Engineer: How does a binder grip a largely helical surface where small alanines sit among long, charged side chains? It has to cover the nonpolar patches without stranding the charges. Our target is a DUF3052 domain-containing protein, and our binder is a nanobody.

Target: MSLAAKMYIPGDIQVPCVNLPTDIDLQDIHPWAASVETARQMVQDGKSPALFYFVENSAQLARNAEELLSLWESKVNFWLFYPKAPHLGTDLSRDKTWQQLGKLGPKGTRQVGIDDRWSCLYYKNSGK

Starting nanobody: QVQLQESGGGLVQPGGSLRLSCAASGRTVSTSVNSWFRQAPGKEREFVAVASWSLRITFYADSVQGRFTVSRDDAKNTVYLQMNSLKPEDTAVYYCAIEERTGYYSYDEYWGQGTQVTVSS

The predicted pose of the binder on its target:
């Protein structure tokens, strides 16, 4: 199963990415760097099924937490990307990333490993 | 303009305690995201702790969880890192950082000059 299929991305979609790193290979997914405002609008307009949001450590997660919570509350689907240790000196892992954002309410439902350096969690707010 | 001054570093024996201070000028720390990073010689800077005062959350690196605590004193516009049960592995230059929102989706990042902590017998 291709990466795009694992991540619910149609193969011809350009996916807006917030804080897109220069060192990631997203294989059959076509990323482009976007502001969060533009990325939110594309998902809300149905031009992408989700946006990608990158954080490198717990400090960046905390800095961006209000924005991530706003995406969640607006039912904008996103994949939250974090490095795998020791890449970028991260303190994050799947469990730690999930637990930290989860303190604010959002609950990730699927994990996909990208490569030796990056992984991500899927966030879709199905609530009423 | 924001300026940060760390203090409180020094030489301490294993098992000891230190409190680092980060005094801010030009910006009130009460609504910012405040973080601490450290860098040992020959290593990359690593995350230690972060507080979002507006969201009332704190996160710590696994290596310091339960030993280090972030706090603040609004009257002094100062953030603290209380470090207990210090280990030789905690030896590093410690940096305070403040992340200030400059727009709805943008921010500036400010760093202090660092303060040396050495844990050695």
């Amino acid at each position: 199963m291709s990466l795009a299929a694992k991540m619910y991305i149609p193969g011809d979609i350009q996916v807006p990415c917030v804080n897109l790193p220069t060192d990631i290979d997203l294989q059959d997914i076509h990323p482009w760097a976007a502001s969060v405002e533009t990325a939110r609008q594309m998902v809300q307009d149905g031009k992408s099924p989700a946006l990608f949001y990158f954080v490198e450590n717990s400090a960046q997660l905390a800095r961006n937490a209000e924005e991530l919570l706003s995406l969640w509350e607006s039912k904008v689907n996103f994949w939250l990307f974090y490095p795998k240790a020791p890449h970028l000196g991260t303190d994050l892992s799947r469990d730690k990333t999930w637990q930290q954002l989860g303190k604010l309410g959002p609950k990730g439902t699927r994990q996909v490993g990208i490569d030796d350096r990056w992984s991500c969690l899927y966030y879709k707010n199905s609530g009423k | 303009q924001v300026q940060l001054q760390e203090s409180g570093g020094g030489l301490v024996q294993p098992g000891g305690s230190l409190r680092l201070s980060c005094a801010a000028s030009g910006r009130t720390v009460s609504t910012s995201v405040n973080s601490w990073f450290r860098q040992a010689p020959g290593k990359e800077r690593e995350f230690v702790a972060v507080a979002s005062w507006s969201l009332r959350i704190t996160f710590y690196a696994d290596s310091v969880q339960g030993r280090f605590t972030v706090s603040r004193d609004d009257a002094k516009n100062t953030v603290y890192l209380q470090m207990n049960s210090l280990k030789p592995e905690d030896t590093a230059v410690y940096y305070c950082a403040i992340e200030e929102r400059t727009g709805y989706y943008s921010y500036d990042e400010y760093w202090g000059q660092g303060t040396q902590v050495t844990v050695s017998s």

Analyst: Every structure and outcome here is computed, with no binding measurements behind it. Numbering is sequential along each chain, not by an antibody scheme. Each variant is compared with the parent sequence, the best design so far.

Engineer: In CDR3, Arg101 forms a salt bridge with target Glu66, and Tyr105 lies against target Val36, Glu37 and Glu67. Can I order R101I+Y105I without worrying about losing binding?

Analyst: No, predicted binding drops sharply. No reliable pose emerges, so there are no new contacts to read. Losing the charge pair may matter, but the two effects can't be separated.

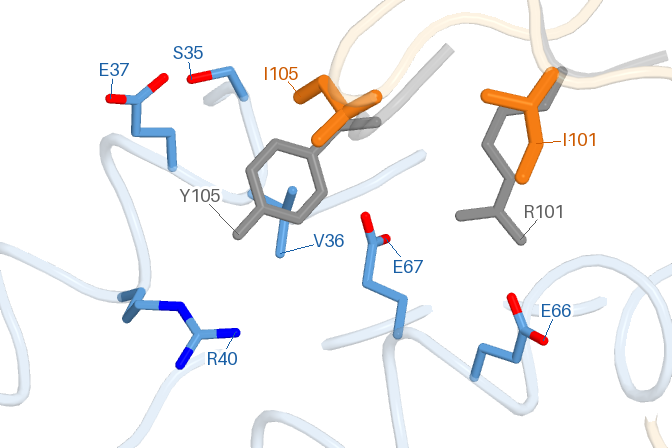
R101I+Y105I is overlaid on the parent's pose, with old side chains gray, new ones orange, and target residues, including Val36, Glu37, Glu66 and Glu67, blue. In every panel, a dashed line is a polar contact in that particular model; the description keeps to bonds found in a majority of the models.

Engineer: Tyr107 in CDR3 rests on target Arg63 and hydrogen-bonds to it. Does Y107D reduce binding?

Analyst: Yes, the predicted reduction is large, and the nanobody has no dependable placement. Aspartate could pair with arginine, but apparently that cannot replace a ring lying against it.

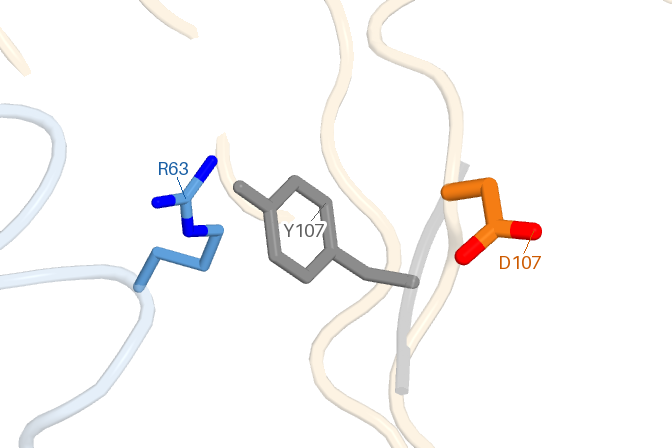
Y107D is overlaid on the parent's pose beside target Arg63.

Engineer: Return to binder Tyr105, against target Val36, Glu37 and Glu67. Rate Y105S as positive, negative, or null for affinity.

Analyst: Positive, by prediction, so Y105S enters the parent sequence. Serine only grazes target Val36 and Glu67, which suggests that bulk here costs more than its packing repays.

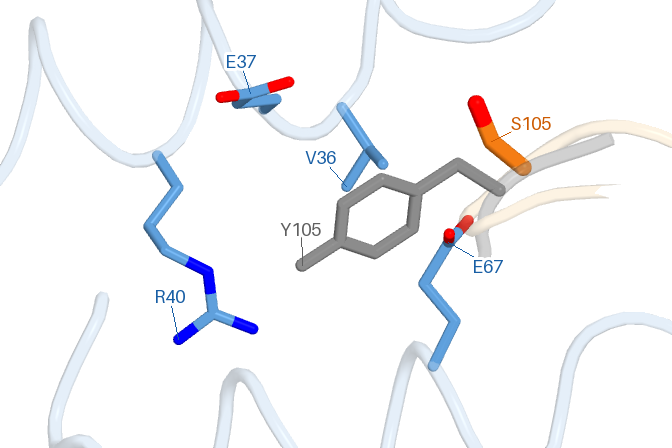
Y105S is shown with target Val36, Glu37, Arg40 and Glu67.

Engineer: Leu55 in CDR2 touches target Ala65, Glu66 and Leu104. Assume L55R were introduced. Is binding predicted to drop?

Analyst: Yes, it's predicted to drop steeply, leaving no credible pose. Despite the nearby glutamate, this partly nonpolar patch probably suits leucine better than a long, charged side chain.

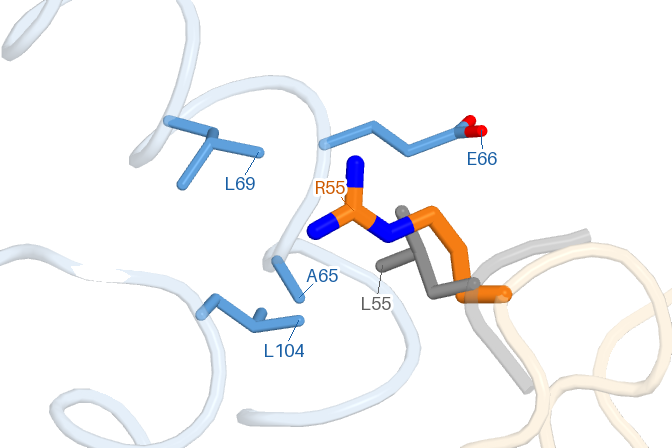
L55R is overlaid on the parent's pose near target Ala65, Glu66 and Leu104.

Engineer: Binder Ile57 touches target Leu104, and binder Glu109 now forms a salt bridge with target Arg63. Can I order I57F+E109T without risking binding?

Analyst: No, expect a large loss. The complex can't be modelled with confidence. Crowding by the ring or removal of the charge could be responsible.

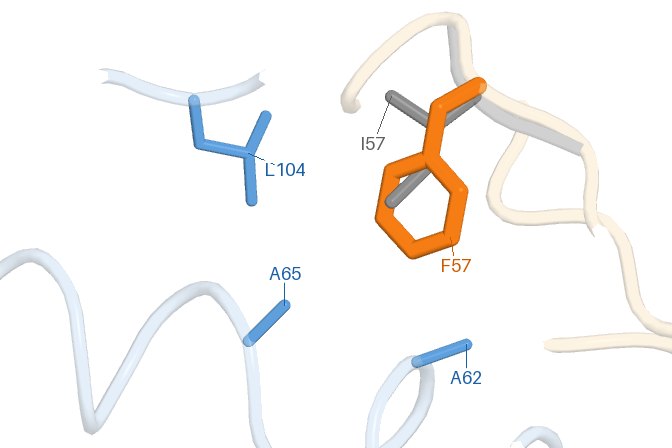
I57F is overlaid on the parent's pose near target Ala62, Ala65 and Leu104.

Engineer: Ser52 in CDR2 hardly reaches target Ala62. Does S52N reduce binding?

Analyst: No, it increases predicted binding and joins the parent sequence. Asparagine hydrogen-bonds to target Glu66 and the backbone of target Ala62. These bonds seem to outweigh the links that binder Ser54 and Arg101 lose to that glutamate.

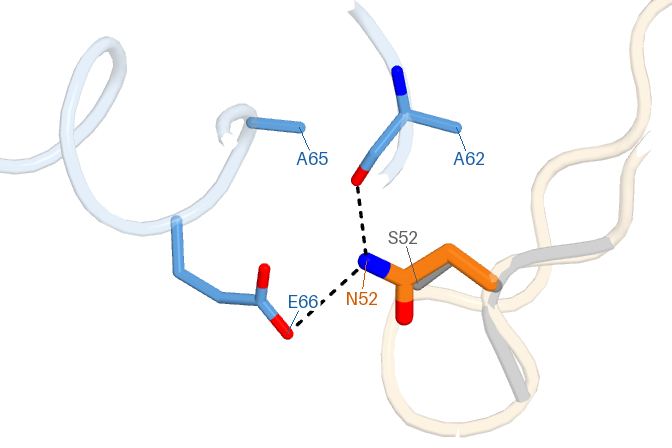
S52N is shown with target Ala62, Ala65 and Glu66.

Engineer: Binder Asn52 holds those bonds, while binder Tyr107 leans on target Arg63. How would you rate N52H+Y107E for affinity?

Analyst: Strongly negative, as predicted. Histidine touches target Glu66 without the hydrogen bonds, and the new glutamate finds no steady partner. Both losses plausibly contribute, even though binder Glu109 regains its salt bridge to target Arg63.

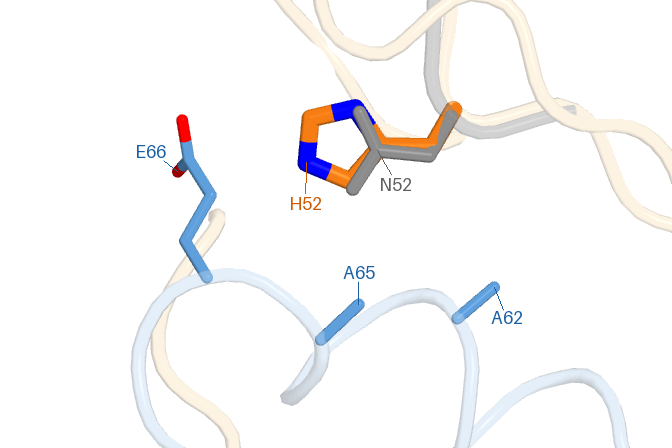
N52H is shown with target Ala62, Ala65 and Glu66.

Engineer: Val33 in CDR1 and Tyr107 in CDR3 both contact target Arg63. With V33M+Y107D, is binding predicted to drop?

Analyst: Yes, it's predicted to fall a long way, with no trustworthy pose. Y107D did that alone earlier, so this says little about methionine.

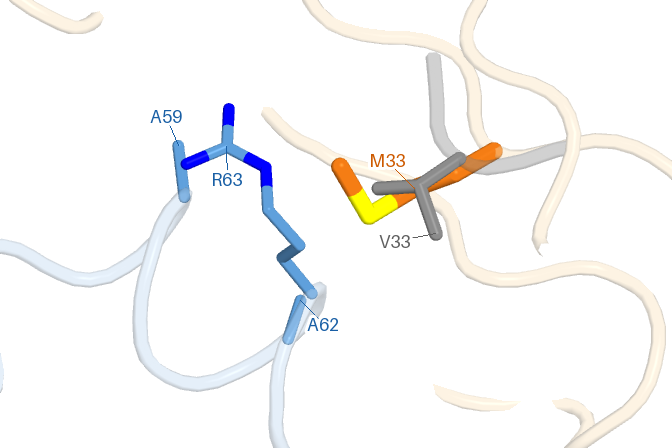
V33M is shown with target Ala59, Ala62 and Arg63.

Engineer: Binder Glu99 and Tyr107 both lie against target Arg63, the glutamate also forming a salt bridge. Can I order E99Y+Y107W without losing binding?

Analyst: Yes, binding is predicted to improve, and both substitutions are carried forward. Both rings press against Arg63, and tryptophan hydrogen-bonds to target Asn64. Binder Glu109 picks up a salt bridge to the arginine, and binder Ser105 gains a hydrogen bond to target Tyr53. Aromatic faces suit arginine's flat, charged end, which may explain the gain, though neither substitution can take sole credit.

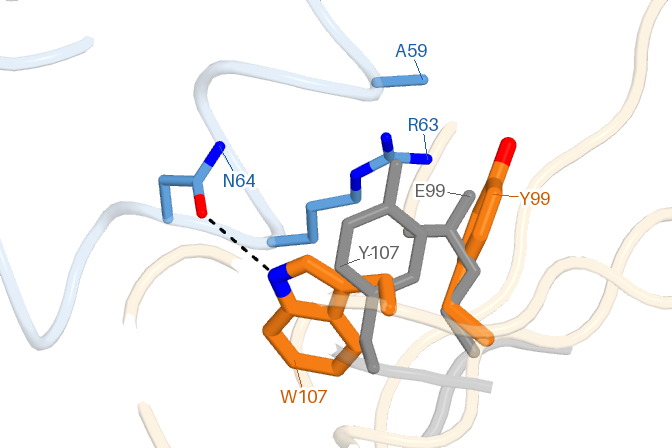
E99Y+Y107W is shown with target Ala59, Arg63 and Asn64.

Engineer: Phe59 in CDR2 covers target Ser58, Ala62 and Gln100, and binder Arg101 now pairs with target Glu67. Does F59L+R101Y reduce binding?

Analyst: Yes, it reduces predicted binding. Leucine misses target Ala62, and tyrosine only brushes Glu67. Binder Tyr104 also leaves target Val36, and binder Ser105 loses its backbone hydrogen bond with Glu67. Thinner packing and the missing salt bridge could both matter.

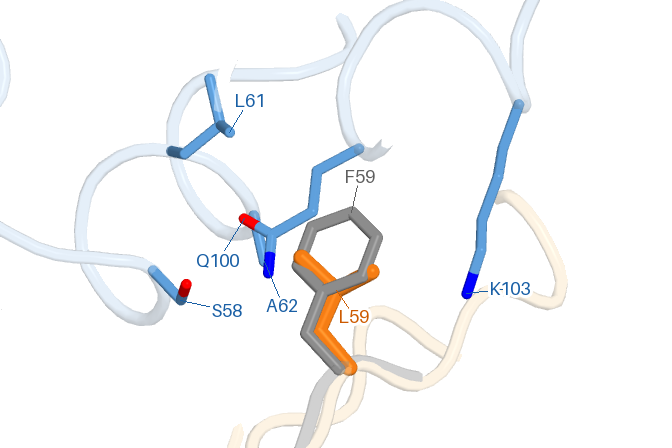
F59L is shown with target Ser58, Ala62 and Gln100.

Engineer: Val50 in CDR2 sits on target Ser58, Ala59 and Ala62, overlapping the patch under binder Phe59. Rate V50G+F59V for affinity.

Analyst: Heavily negative in the prediction, with no convincing placement. Shrinking both side chains probably hollows out the nonpolar contact over those alanines.

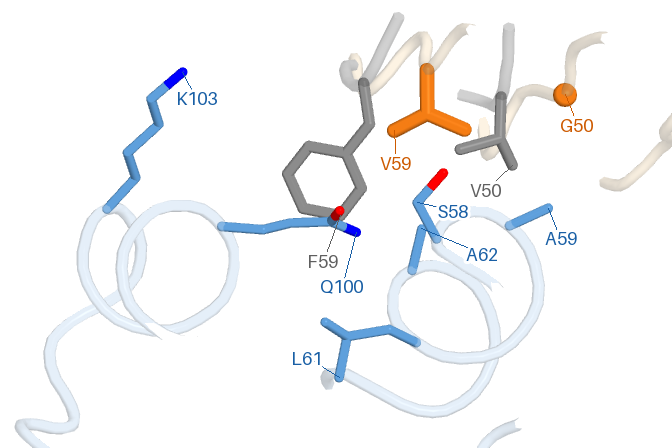
V50G+F59V is shown with target Ser58, Ala59, Ala62 and Gln100.

Engineer: Ser35 in CDR1 just grazes target Ala59, and binder Tyr99 rests on target Arg63. Assume S35D+Y99W were introduced. Is binding predicted to drop?

Analyst: Yes, it's predicted to drop greatly. Aspartate forms a salt bridge with Arg63, tryptophan still touches it, and binder Arg101 and Tyr104 gain polar contacts. However, binder Ser105 loses hydrogen bonds with target Tyr53 and Glu67, as does binder Trp107 with target Asn64. The larger residues may disturb how CDR3 sits.

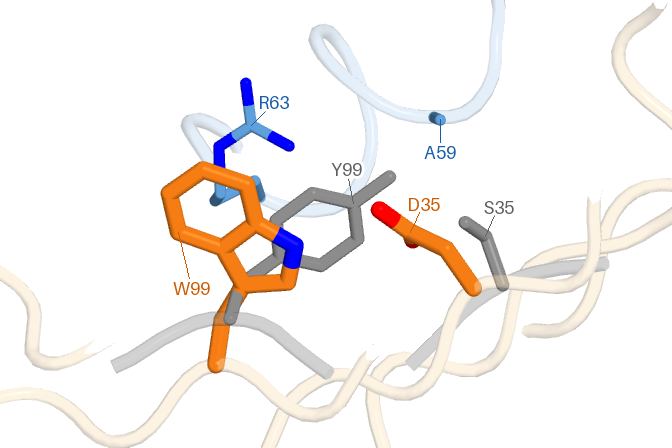
S35D+Y99W is shown with target Ala59 and Arg63.

Engineer: Binder Phe59 spans target Ser58, Ala62 and Gln100, and binder Ser105 hydrogen-bonds to target Tyr53 and Glu67. Can I order F59Q+S105L without worry?

Analyst: No, binding is expected to drop. Glutamine loses target Ala62, although binder Ile57 now touches it. Leucine meets target Val36 and Glu67 without serine's hydrogen bonds, and the bond from binder Trp107 to target Asn64 goes too. The new packing apparently fails to repay these losses.

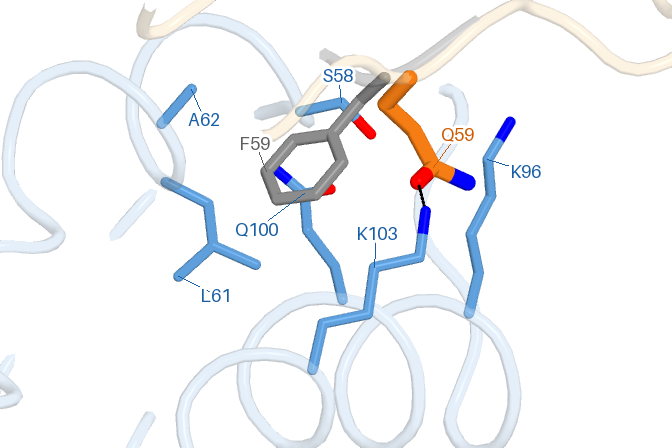
F59Q is shown with target Ser58, Ala62 and Gln100.

Engineer: Binder Ser35 has only that light contact with target Ala59. Does S35Q alone reduce binding?

Analyst: Yes, modelled binding falls sharply. Glutamine settles on Ala59 while binder Phe37 comes off it, and binder Ser105 loses target Tyr53. Binder Arg101 switches from target Glu67 to Glu66. I infer that the added bulk unsettles the surrounding fit.

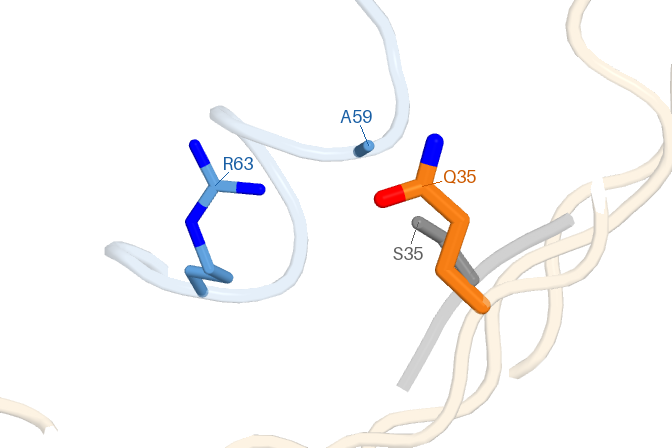
S35Q is shown with target Ala59 and Arg63.

Engineer: For the same serine beside target Ala59, rate S35R as positive, negative, or null.

Analyst: Very negative for computed affinity, and no reliable pose is found. Arginine probably lacks room, and it would bring positive charge near target Arg63.

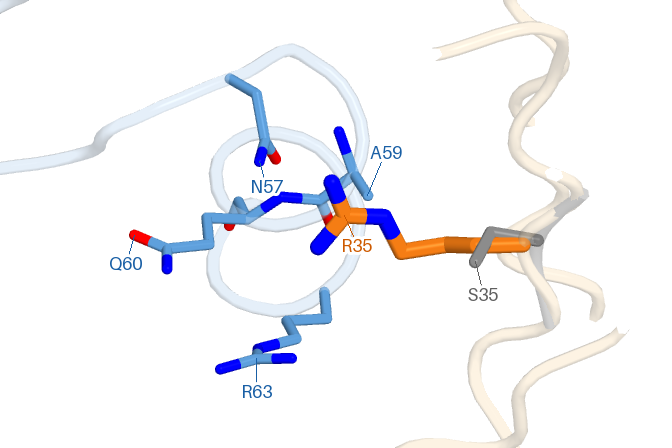
S35R is overlaid on the parent's pose near target Asn57, Ala59 and Arg63.

Engineer: Suppose S35Q+F59I replaces that serine and the ring over target Ser58, Ala62 and Gln100. Is binding predicted to drop?

Analyst: Yes, a large drop is predicted, and the pose shifts. Glutamine skims target Ala59 and Arg63, isoleucine misses target Ala62, and binder Phe37, Arg101 and Tyr104 lose contacts. S35Q alone could account for a loss this large.

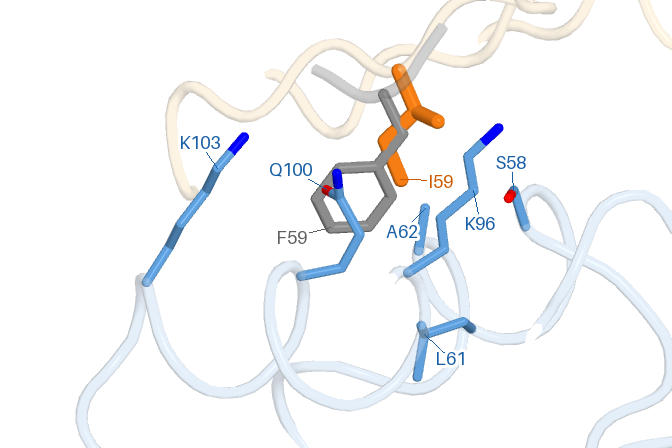
F59I is shown with target Ser58, Ala62 and Gln100.

Engineer: Binder Val50 contacts target Ser58, Ala59 and Ala62. Can I order V50S without losing binding?

Analyst: No, predicted binding drops. Serine keeps target Ala59 and hydrogen-bonds to the backbone of target Ser58, but gives up Ala62. Binder Thr58 adds a backbone hydrogen bond with target Lys103. Nonpolar coverage seems worth more than these bonds.

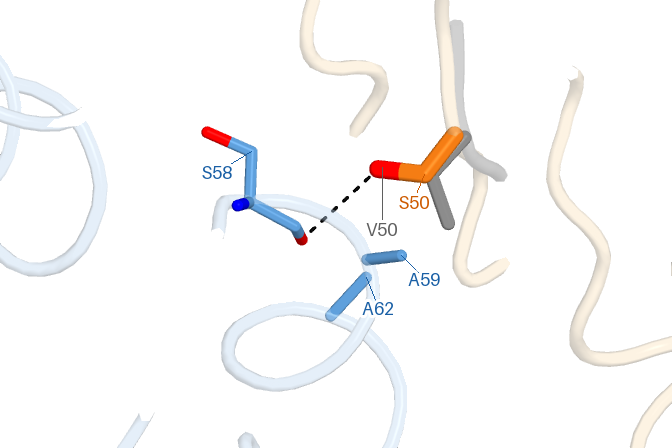
V50S is shown with target Ser58, Ala59 and Ala62.

Engineer: Binder Ser35 grazes target Ala59, and binder Ile57 meets target Leu104. Does S35T+I57F reduce binding?

Analyst: Yes, the predicted reduction is large. Threonine takes over target Ala59 from binder Phe37, and the new ring lies on target Ala62 and Gln100 instead of Leu104. Binder Ser105 and Glu109 lose their links to target Tyr53 and Arg63, respectively. Either substitution might be crowding the interface.

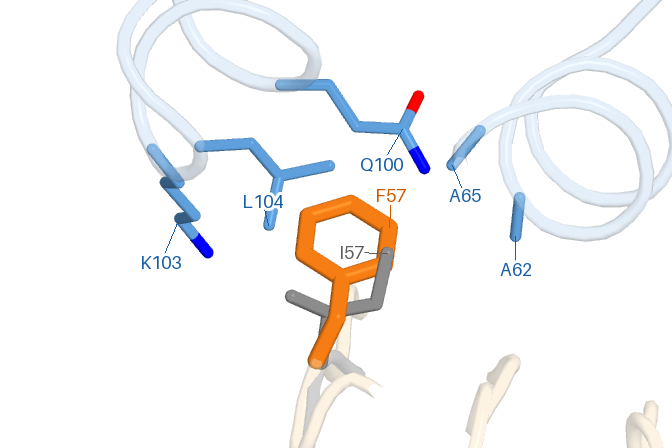
I57F is shown with target Ala62, Gln100 and Leu104.

Engineer: Which design comes out best overall?

Analyst: The one carrying S52N+E99Y+Y105S+Y107W. It is predicted to bind far better than the start, with a confidently modelled interface.

Final nanobody: QVQLQESGGGLVQPGGSLRLSCAASGRTVSTSVNSWFRQAPGKEREFVAVANWSLRITFYADSVQGRFTVSRDDAKNTVYLQMNSLKPEDTAVYYCAIYERTGYSSWDEYWGQGTQVTVSS

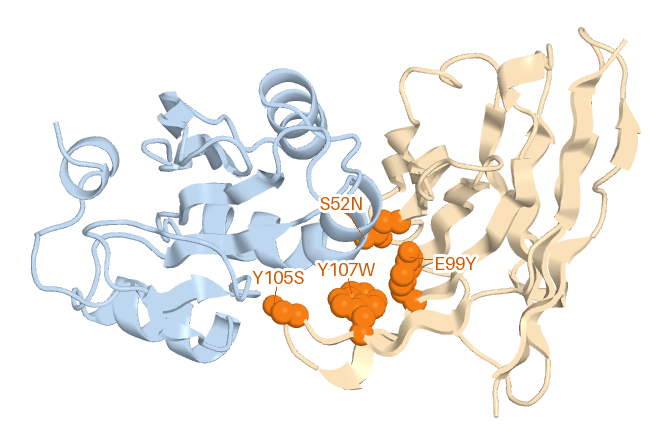
The final complex has the target in pale blue, the binder in pale orange, and the side chains of S52N+E99Y+Y105S+Y107W as orange spheres.

Engineer: What does this target want from a binder?

Analyst: The predictions favor nonpolar cover over target Ser58, Ala59 and Ala62, supplied by binder Phe37, Phe47, Val50 and Phe59, with binder Leu55 and Ile57 against target Leu104. Around target Arg63, they favor aromatic rings at binder positions 99 and 107, supported by Val33 and the negative charge of Glu109.

Compact polar residues supply hydrogen bonds: binder Asn52 to target Ala62 and Glu66, and binder Ser105 to target Tyr53 and Glu67. Salt bridges join binder Asp62 to target Lys96 and binder Arg101 to target Glu67.

On the binder, the predictions argue against enlarging Ser35, putting an acid at 107 or arginine at 55, and shrinking Val50. Replacing Phe59 or Arg101, or putting phenylalanine at 57, also looks unfavorable, though that evidence comes only from paired substitutions.